The target was a DUF3846 domain-containing protein from Mycolicibacter.

Target sequence: MTDTCISALVLYADSAAIPYPSQLNPDVERYHAIVGGYIESVRLTMPDGTQAAMYVNEEGKLDGLPVNPVATLLVRTLNLHIGKQDIVGTVVIVGVDGCEDADVPGAVVSVVQQLHVELRIAGYVRTLRERGER

Starting nanobody, numbered sequentially along the chain: QVQLQESGGGLVQAGGSLRLSCTYSGQIAFIILLGWFRQAPGKERETVATIQRLVGAAQYADAVKGRFTISRDNAKDTVYLEMNSLKPEDTAVYYCASSSDGGDLEDFDNWGQGTQVTVSS

Here is the predicted structure of the unmutated complex.
Amino acid sequence: MTDTCISALVLYADSAAIPYPSQLNPDVERYHAIVGGYIESVRLTMPDGTQAAMYVNEEGKLDGLPVNPVATLLVRTLNLHIGKQDIVGTVVIVGVDGCEDADVPGAVVSVVQQLHVELRIAGYVRTLRERGER
Amino acid sequence: QVQLQESGGGLVQAGGSLRLSCTYSGQIAFIILLGWFRQAPGKERETVATIQRLVGAAQYADAVKGRFTISRDNAKDTVYLEMNSLKPEDTAVYYCASSSDGGDLEDFDNWGQGTQVTVSS
Repeated sequence: MTDTCISALVLYADSAAIPYPSQLNPDVERYHAIVGGYIESVRLTMPDGTQAAMYVNEEGKLDGLPVNPVATLLVRTLNLHIGKQDIVGTVVIVGVDGCEDADVPGAVVSVVQQLHVELRIAGYVRTLRERGER
Repeated sequence: QVQLQESGGGLVQAGGSLRLSCTYSGQIAFIILLGWFRQAPGKERETVATIQRLVGAAQYADAVKGRFTISRDNAKDTVYLEMNSLKPEDTAVYYCASSSDGGDLEDFDNWGQGTQVTVSS
């Protein structure tokens, strides 16, 4: 069989490291292992029409998985009418090419990395207020 | 907690141009949309333009399409409204606002103090 690895972005719910794409085999068992269960797909669409998919644990809220802040804000950024639903647990983001998974788009990676940095800054400011201004 | 501060208002003759700026700060990660709104005396506040902060998609009210441009500079945490071909009907207090949710007027929950724009004939 031909090599089918793609560039994907794995986001953990609580990681200090800036997320970077990694190579993985785009099969369902790989996704199940990463998210820790059965998956559901959330479609992501950039303003220029570029498509991506986010795989999440379909029972993650029932299983009590922690909120994934970067994933949550990414979905809110790209889908104005979905509302304030939280994304929980570890997620996998890939690109979409027709019916197949593809390399995660660089534009999506850039938005994720920006959100990660902004959330780290917001946490730092809140921590200073809790220590010094109470 | 998001703070917004407008600048750039003033008096300008009809047909002229003006650029408004709005600097935002605080919990920036939660700003999904930024917008410019305006209110003339005796009238209700209305949407002028909105922009998605991170990805830049913009929407405009019909009355300003082709004349006004909303843009943002994420390096400076600033959103702009470039107003061209100004008309006396554009006279109003202009407000910058942010939303962590939807794009309707009632979804905007953080507001600046406003800047006056006056267009003389």

All structures here were computed, and every effect described rests on a model's assessment of the interface, not on a measurement.

The first variant combined F30→L in CDR1 with Q52→L in CDR2, and predicted affinity fell sharply. In the starting design, F30 had rested against target L73 and L119, while Q52 hydrogen-bonded to the backbone of target T77 and touched L80. The variant could not be placed reliably on the target. Leucine offers less surface than phenylalanine and has no side-chain hydrogen-bond donor, so either mutation could have contributed.

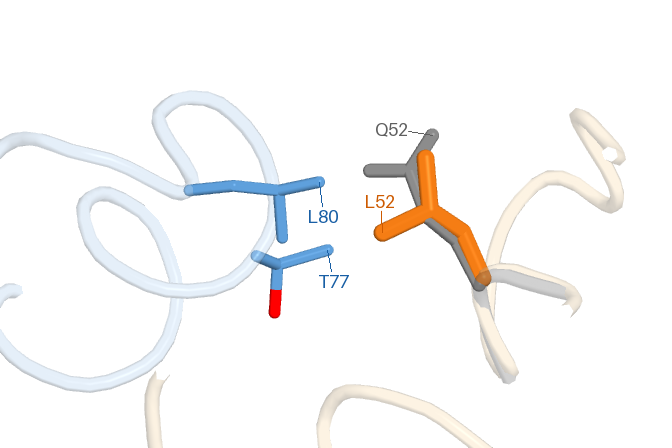
Q52→L laid onto the earlier pose near target T77 and L80, with the old side chain gray, the new one orange and target residues blue. Each close-up shows one of several predicted models, with close polar atoms joined by dashes; a bond that most other predictions lack is treated as absent in the text.

Q52→R, together with D109→E in CDR3, raised predicted affinity. R52 kept the contacts with target T77 and L80 and added a hydrogen bond to the L78 backbone. Binder I32 gained contact with target L73, and binder S100 and D101 engaged target R76. Position 109 had no stable contact before or after, making arginine the likelier cause: its long side chain can donate hydrogen bonds to several backbone carbonyls. This variant became the baseline.

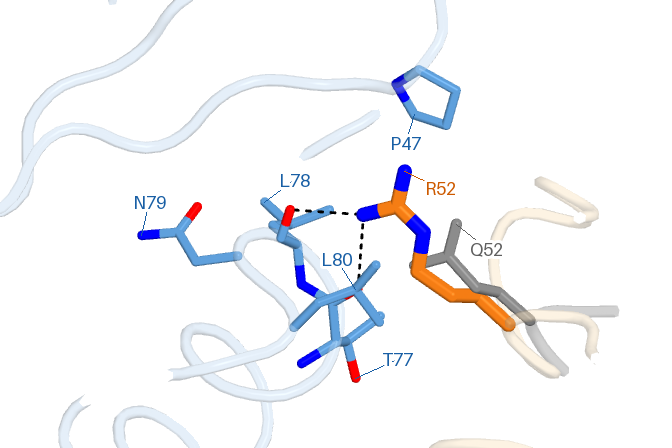
Q52→R beside target T77, L78 and L80.

Predicted affinity fell with R52→K and G102→R. Lysine bonded to the backbone of target R76 and T77, giving up arginine's contacts with L78 and L80, and CDR3 position 102 stayed clear of the target. Binder I32 lost target L73, D101 stopped packing against target R76, and D107 lost a salt bridge to target K84. Keeping a positive charge at 52 was apparently not enough, though R102 may have shared the blame.

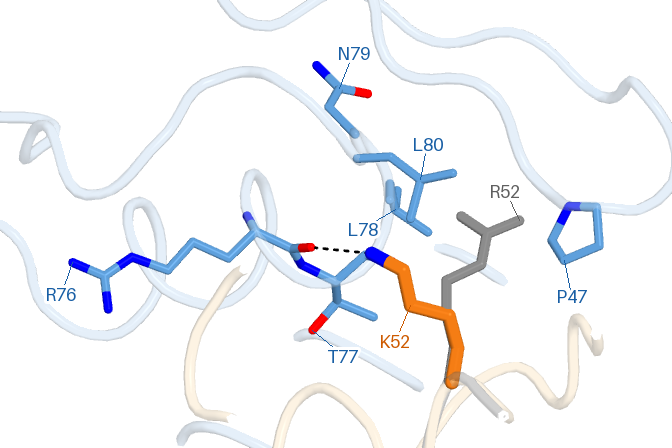
R52→K among target R76, T77, L78 and L80.

A29→S alone, in CDR1, caused a large fall in predicted affinity. Alanine had fitted against E118 and L119 on a target helix. Serine hydrogen-bonded to the E118 backbone but lost L119. Binder I32 shifted from target L73 to T77, and the CDR3 contacts with target R76 and K84 were rearranged. The new bond did not compensate, which suggested that this spot suits a nonpolar side chain.

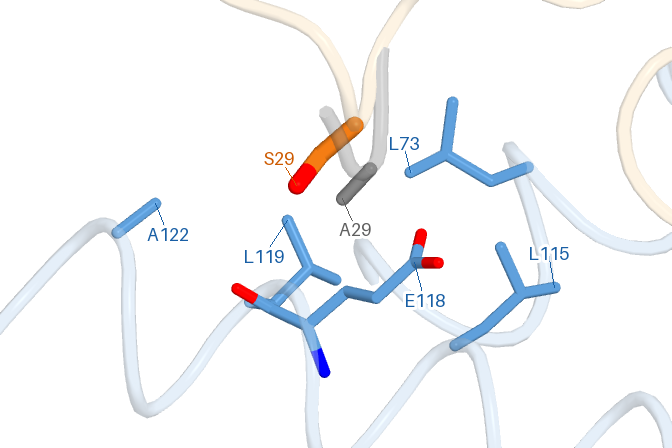
A29→S next to target E118 and L119.

The CDR3 pair S100→T and D107→Y lowered predicted affinity. The backbone of S100 had hydrogen-bonded to target R76, whereas T100 only grazed R76 and K84. Tyrosine removed the salt bridge from position 107 to target K84 and found no lasting replacement. Packing of binder I32 on target L73, and of D101 on target R76, also disappeared. Threonine's branching may have disturbed the loop, but the two mutations were not separated.

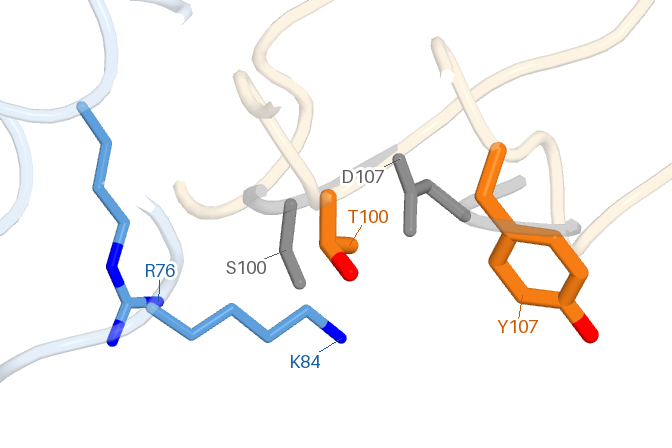
S100→T and D107→Y with target R76 and K84.

With Q27→N in CDR1, predicted affinity was essentially unchanged. Glutamine had only brushed target A122 and R126, and the shorter asparagine settled against A122. The position seemed peripheral, and the mutation was not kept.

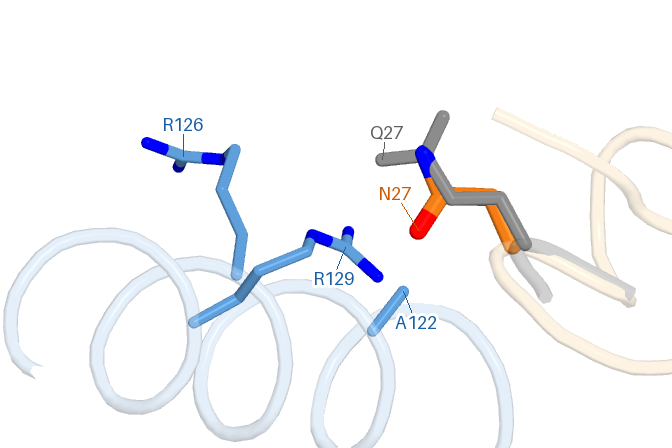
Q27→N near target A122 and R126.

D104→R in CDR3 left predicted affinity about level. Aspartate had made no stable contact, and arginine just reached target I82. The salt bridge between binder D107 and target K84 vanished without evident cost, suggesting that it mattered little in this baseline, which kept D104.

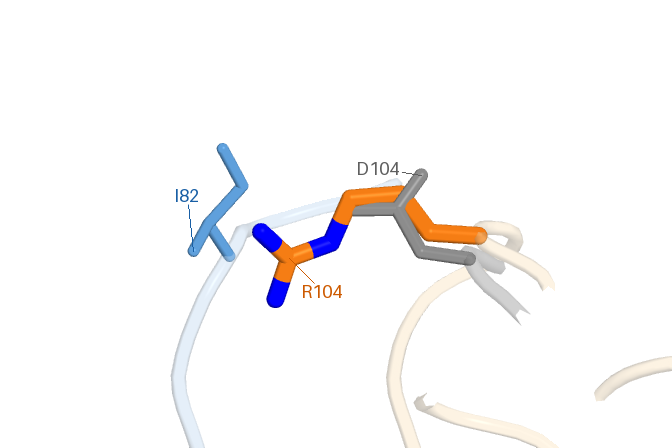
D104→R near target I82.

Predicted affinity dropped steeply when R52→W was paired with L54→F in CDR2. R52 had bonded to the backbone of target T77 and L78, and L54 had leaned on target L115. No dependable pose emerged, so the new contacts were unknown. Two rigid aromatic side chains may have crowded the loop, and tryptophan could hardly have reproduced arginine's hydrogen bonding.

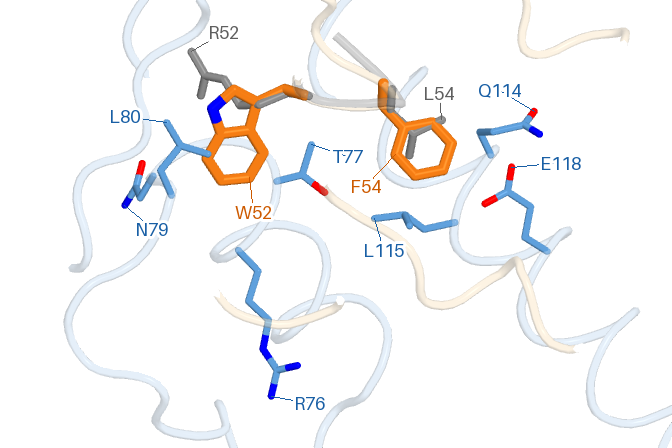
R52→W and L54→F laid onto the earlier pose, near target T77, L80 and L115.

A29→Y with R52→G also sent predicted affinity far down. The model again found no convincing placement. Tyrosine put a large ring where alanine had sat against target E118 and L119, while glycine removed the side chain that had reached target T77, L78 and L80. Crowding at one site and an empty space at the other were both plausible causes.

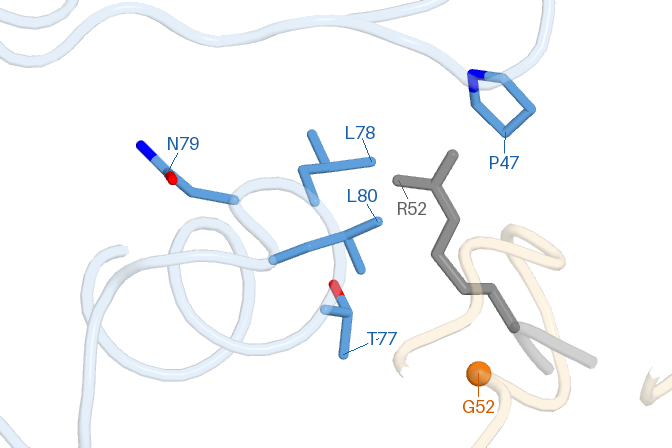
R52→G by target T77, L78 and L80.

Combining R52→K with S100→W brought predicted affinity down. K52 bonded to the backbone of target R76, T77 and N79, again without packing on L80. W100 spread across target L73, R76, L128 and R131, but the backbone hydrogen bond from position 100 to R76 was gone, and binder F30 lost target L73. The tryptophan may have displaced an existing contact to make its own, although its effect could not be separated from the lysine's.

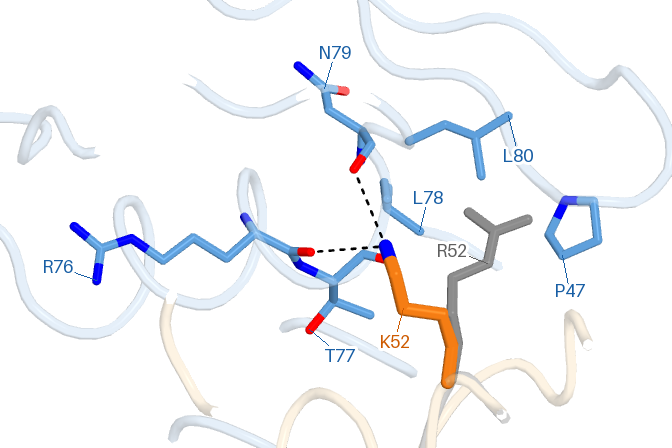
R52→K with target R76, T77, N79 and L80.

In CDR1, F30→Y and I32→L together produced a fall in predicted affinity. Y30 kept phenylalanine's contacts with target L73 and L119, while L32 retained target R76 but traded L73 for T77. Binder D101 gained a salt bridge to target K84, yet R52 lost target L80, V55 lost target T77, and S100 lost its bond to target R76. These conservative changes seemed to shift the fit of all three loops.

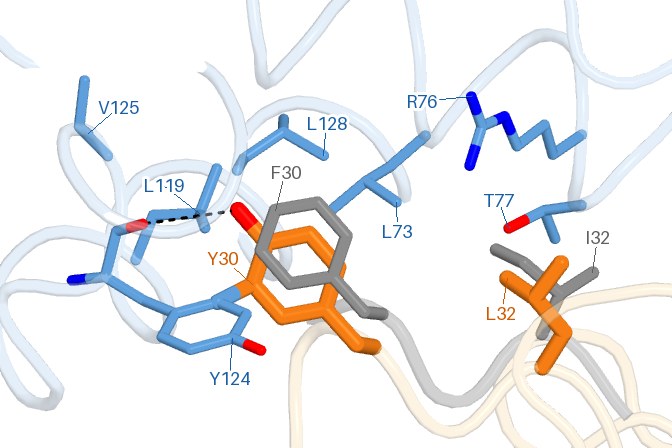
F30→Y and I32→L with target L73, R76, T77 and L119.

For F30→N with R52→K, predicted affinity fell a long way. Asparagine lost target L119 and scarcely reached L73, and lysine held only the backbone bond to target T77. Binder I32 and D101 also lost their packing on target L73 and R76, respectively. The drop exceeded those of the other K52 variants, consistent with a small polar residue at 30 being a poor partner for two leucines.

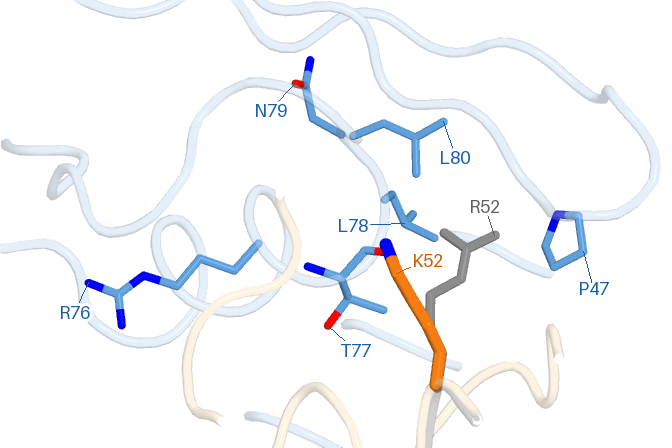
R52→K near target T77, L78 and L80.

R53→L in CDR2 and D101→E in CDR3 cut predicted affinity severely. In the baseline, R53 had formed a salt bridge with target E118, and D101 had paired with target R76 while touching K84. The variant had no trustworthy pose. Glutamate preserved the charge at 101 whereas leucine erased it at 53, so the missing partner for E118 was the stronger suspect.

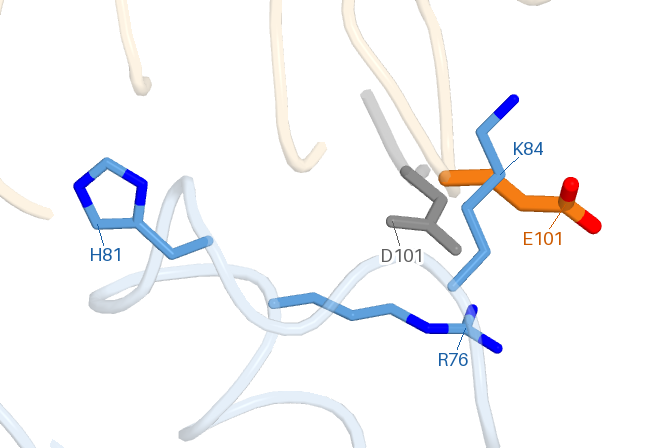
D101→E beside target R76 and K84.

Predicted affinity rose with L33→V in CDR1 and G103→D in CDR3. The shorter valine largely withdrew from target L80, while D103, at a position that had made no stable contact, packed against L80 and hydrogen-bonded to target H81. Binder I32 added contact with target T77. CDR3 appeared to take over L80 from CDR1, perhaps using room that valine freed. Both mutations entered the baseline, with their separate contributions unknown.

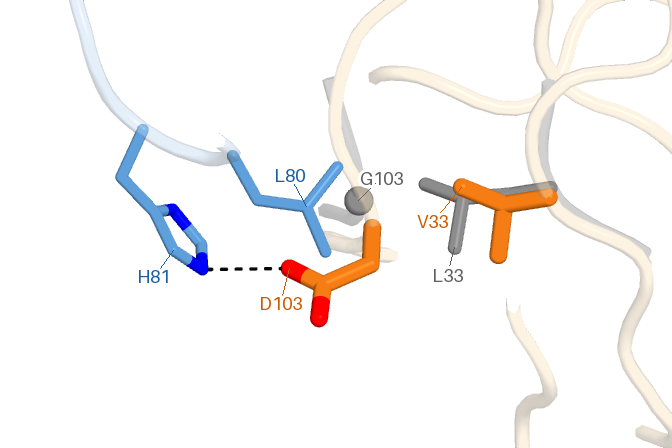
G103→D and L33→V around target L80 and H81.

The pairing of R53→Q and D101→S led to a steep fall in predicted affinity. It removed the charges behind the salt bridges to target E118 and R76, and the complex could not be modelled with confidence. Both variants that replaced R53 had now lost a reliable pose, pointing to a need for its positive charge, although each had also altered position 101.

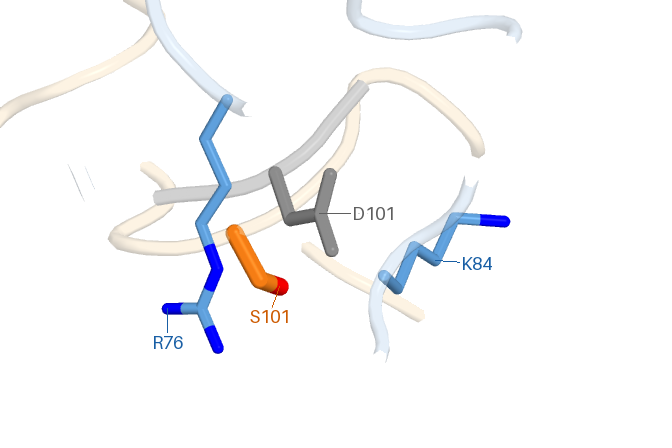
D101→S with target R76 and K84.

After V55→F in CDR2, predicted affinity was far lower. Valine had nestled against target P47 and T77. Phenylalanine kept both and also reached target M46, L78 and V111, while binder Q27 came against target A122. The longer contact list did not explain the fall. One possibility was that the ring was too bulky for a recess that valine already filled.

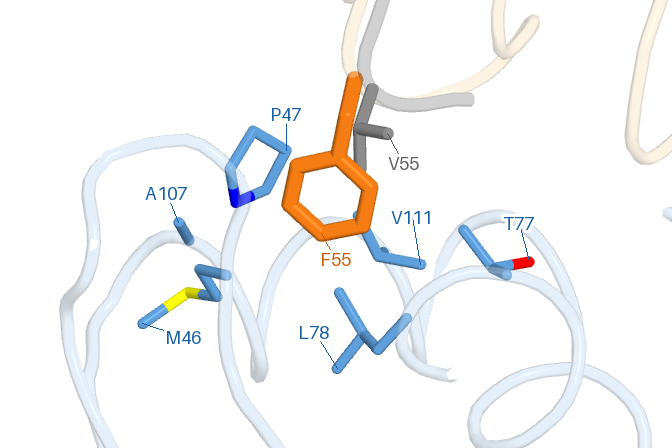
V55→F among target M46, P47, T77, L78 and V111.

R52→T with D103→Q reduced predicted affinity. Threonine made only glancing contact with target T77 and L80, probably being too short to reach the backbone groups arginine had used. Q103 still lay against target L80 but lost the hydrogen bond to H81. New packing between binder V55 and target L78 did not make up for these polar losses.

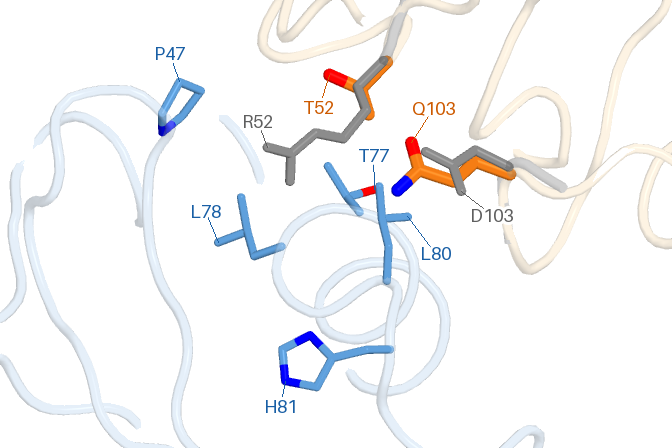
R52→T and D103→Q with target T77, L78, L80 and H81.

D101→G on its own gave a rise in predicted affinity. Aspartate's salt bridge to target R76 disappeared, as did the bond from binder R52 to target L78. In exchange, the backbones of binder G101 and D107 hydrogen-bonded to target K84, and binder E109, previously out of contact, packed against that lysine and formed a salt bridge with it. Glycine's flexibility probably let CDR3 close around K84. Since D101 was dispensable here, the earlier collapses with E101 and S101 more likely came from replacing R53. The mutation was kept.

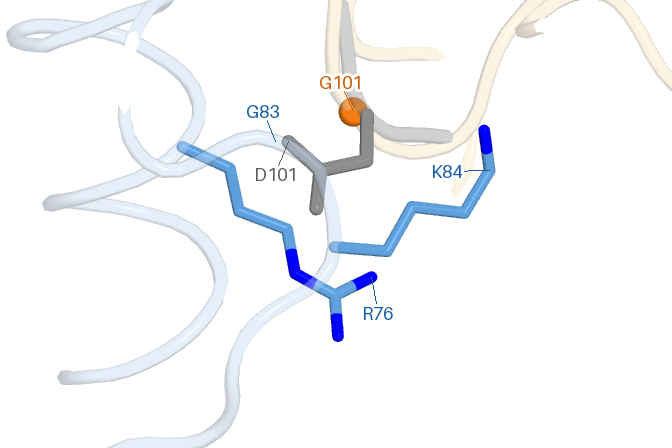
D101→G near target R76, G83 and K84.

The best design overall carried L33→V, Q52→R, D101→G, G103→D and D109→E. It had a confidently modelled interface and a predicted affinity far above that of the start.

Final sequence: QVQLQESGGGLVQAGGSLRLSCTYSGQIAFIIVLGWFRQAPGKERETVATIRRLVGAAQYADAVKGRFTISRDNAKDTVYLEMNSLKPEDTAVYYCASSSGGDDLEDFENWGQGTQVTVSS

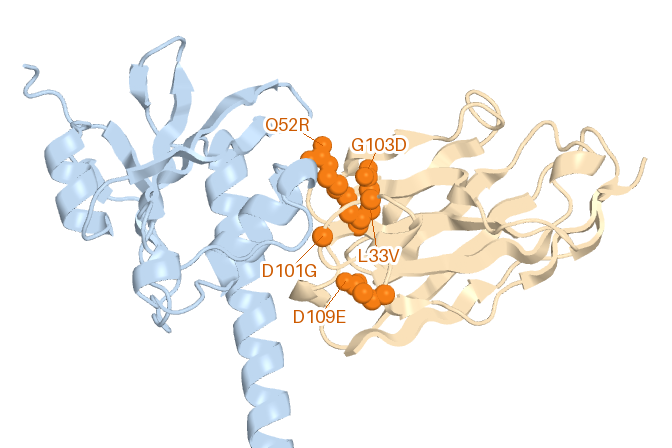
The final complex, with the target pale blue, the binder pale orange and side chains that differ from the start as orange spheres.

For this target, the predictions favored nonpolar CDR1 side chains against the helices: alanine at binder position 29 on target E118 and L119, phenylalanine at 30 on target L73 and L119, and isoleucine at 32 on target L73, R76 and T77. In CDR2, they favored arginine at 52 to reach the target T77 backbone and L80, arginine at 53 to pair with target E118, and modest aliphatic residues at 54 and 55, facing target L115 and P47, respectively. In CDR3, the preferred arrangement had serine at 100 bonding through its backbone to target R76, glycine at 101, aspartate at 103 against target L80 (alongside valine at 33 in CDR1), and acidic residues at 107 and 109 around target K84. Binder positions 27 and 104 tolerated the changes tried.

The clearest things to avoid, each isolated by a single mutation, were serine at 29 and phenylalanine at 55. Paired mutations also argued, less directly, against replacing either CDR2 arginine, even with lysine at 52, against a small polar residue at 30, and against added bulk at 29, 54 or 100. Extra contacts alone did not ensure higher predicted affinity, and giving up a salt bridge was favored when CDR3 gained a closer hold on target K84.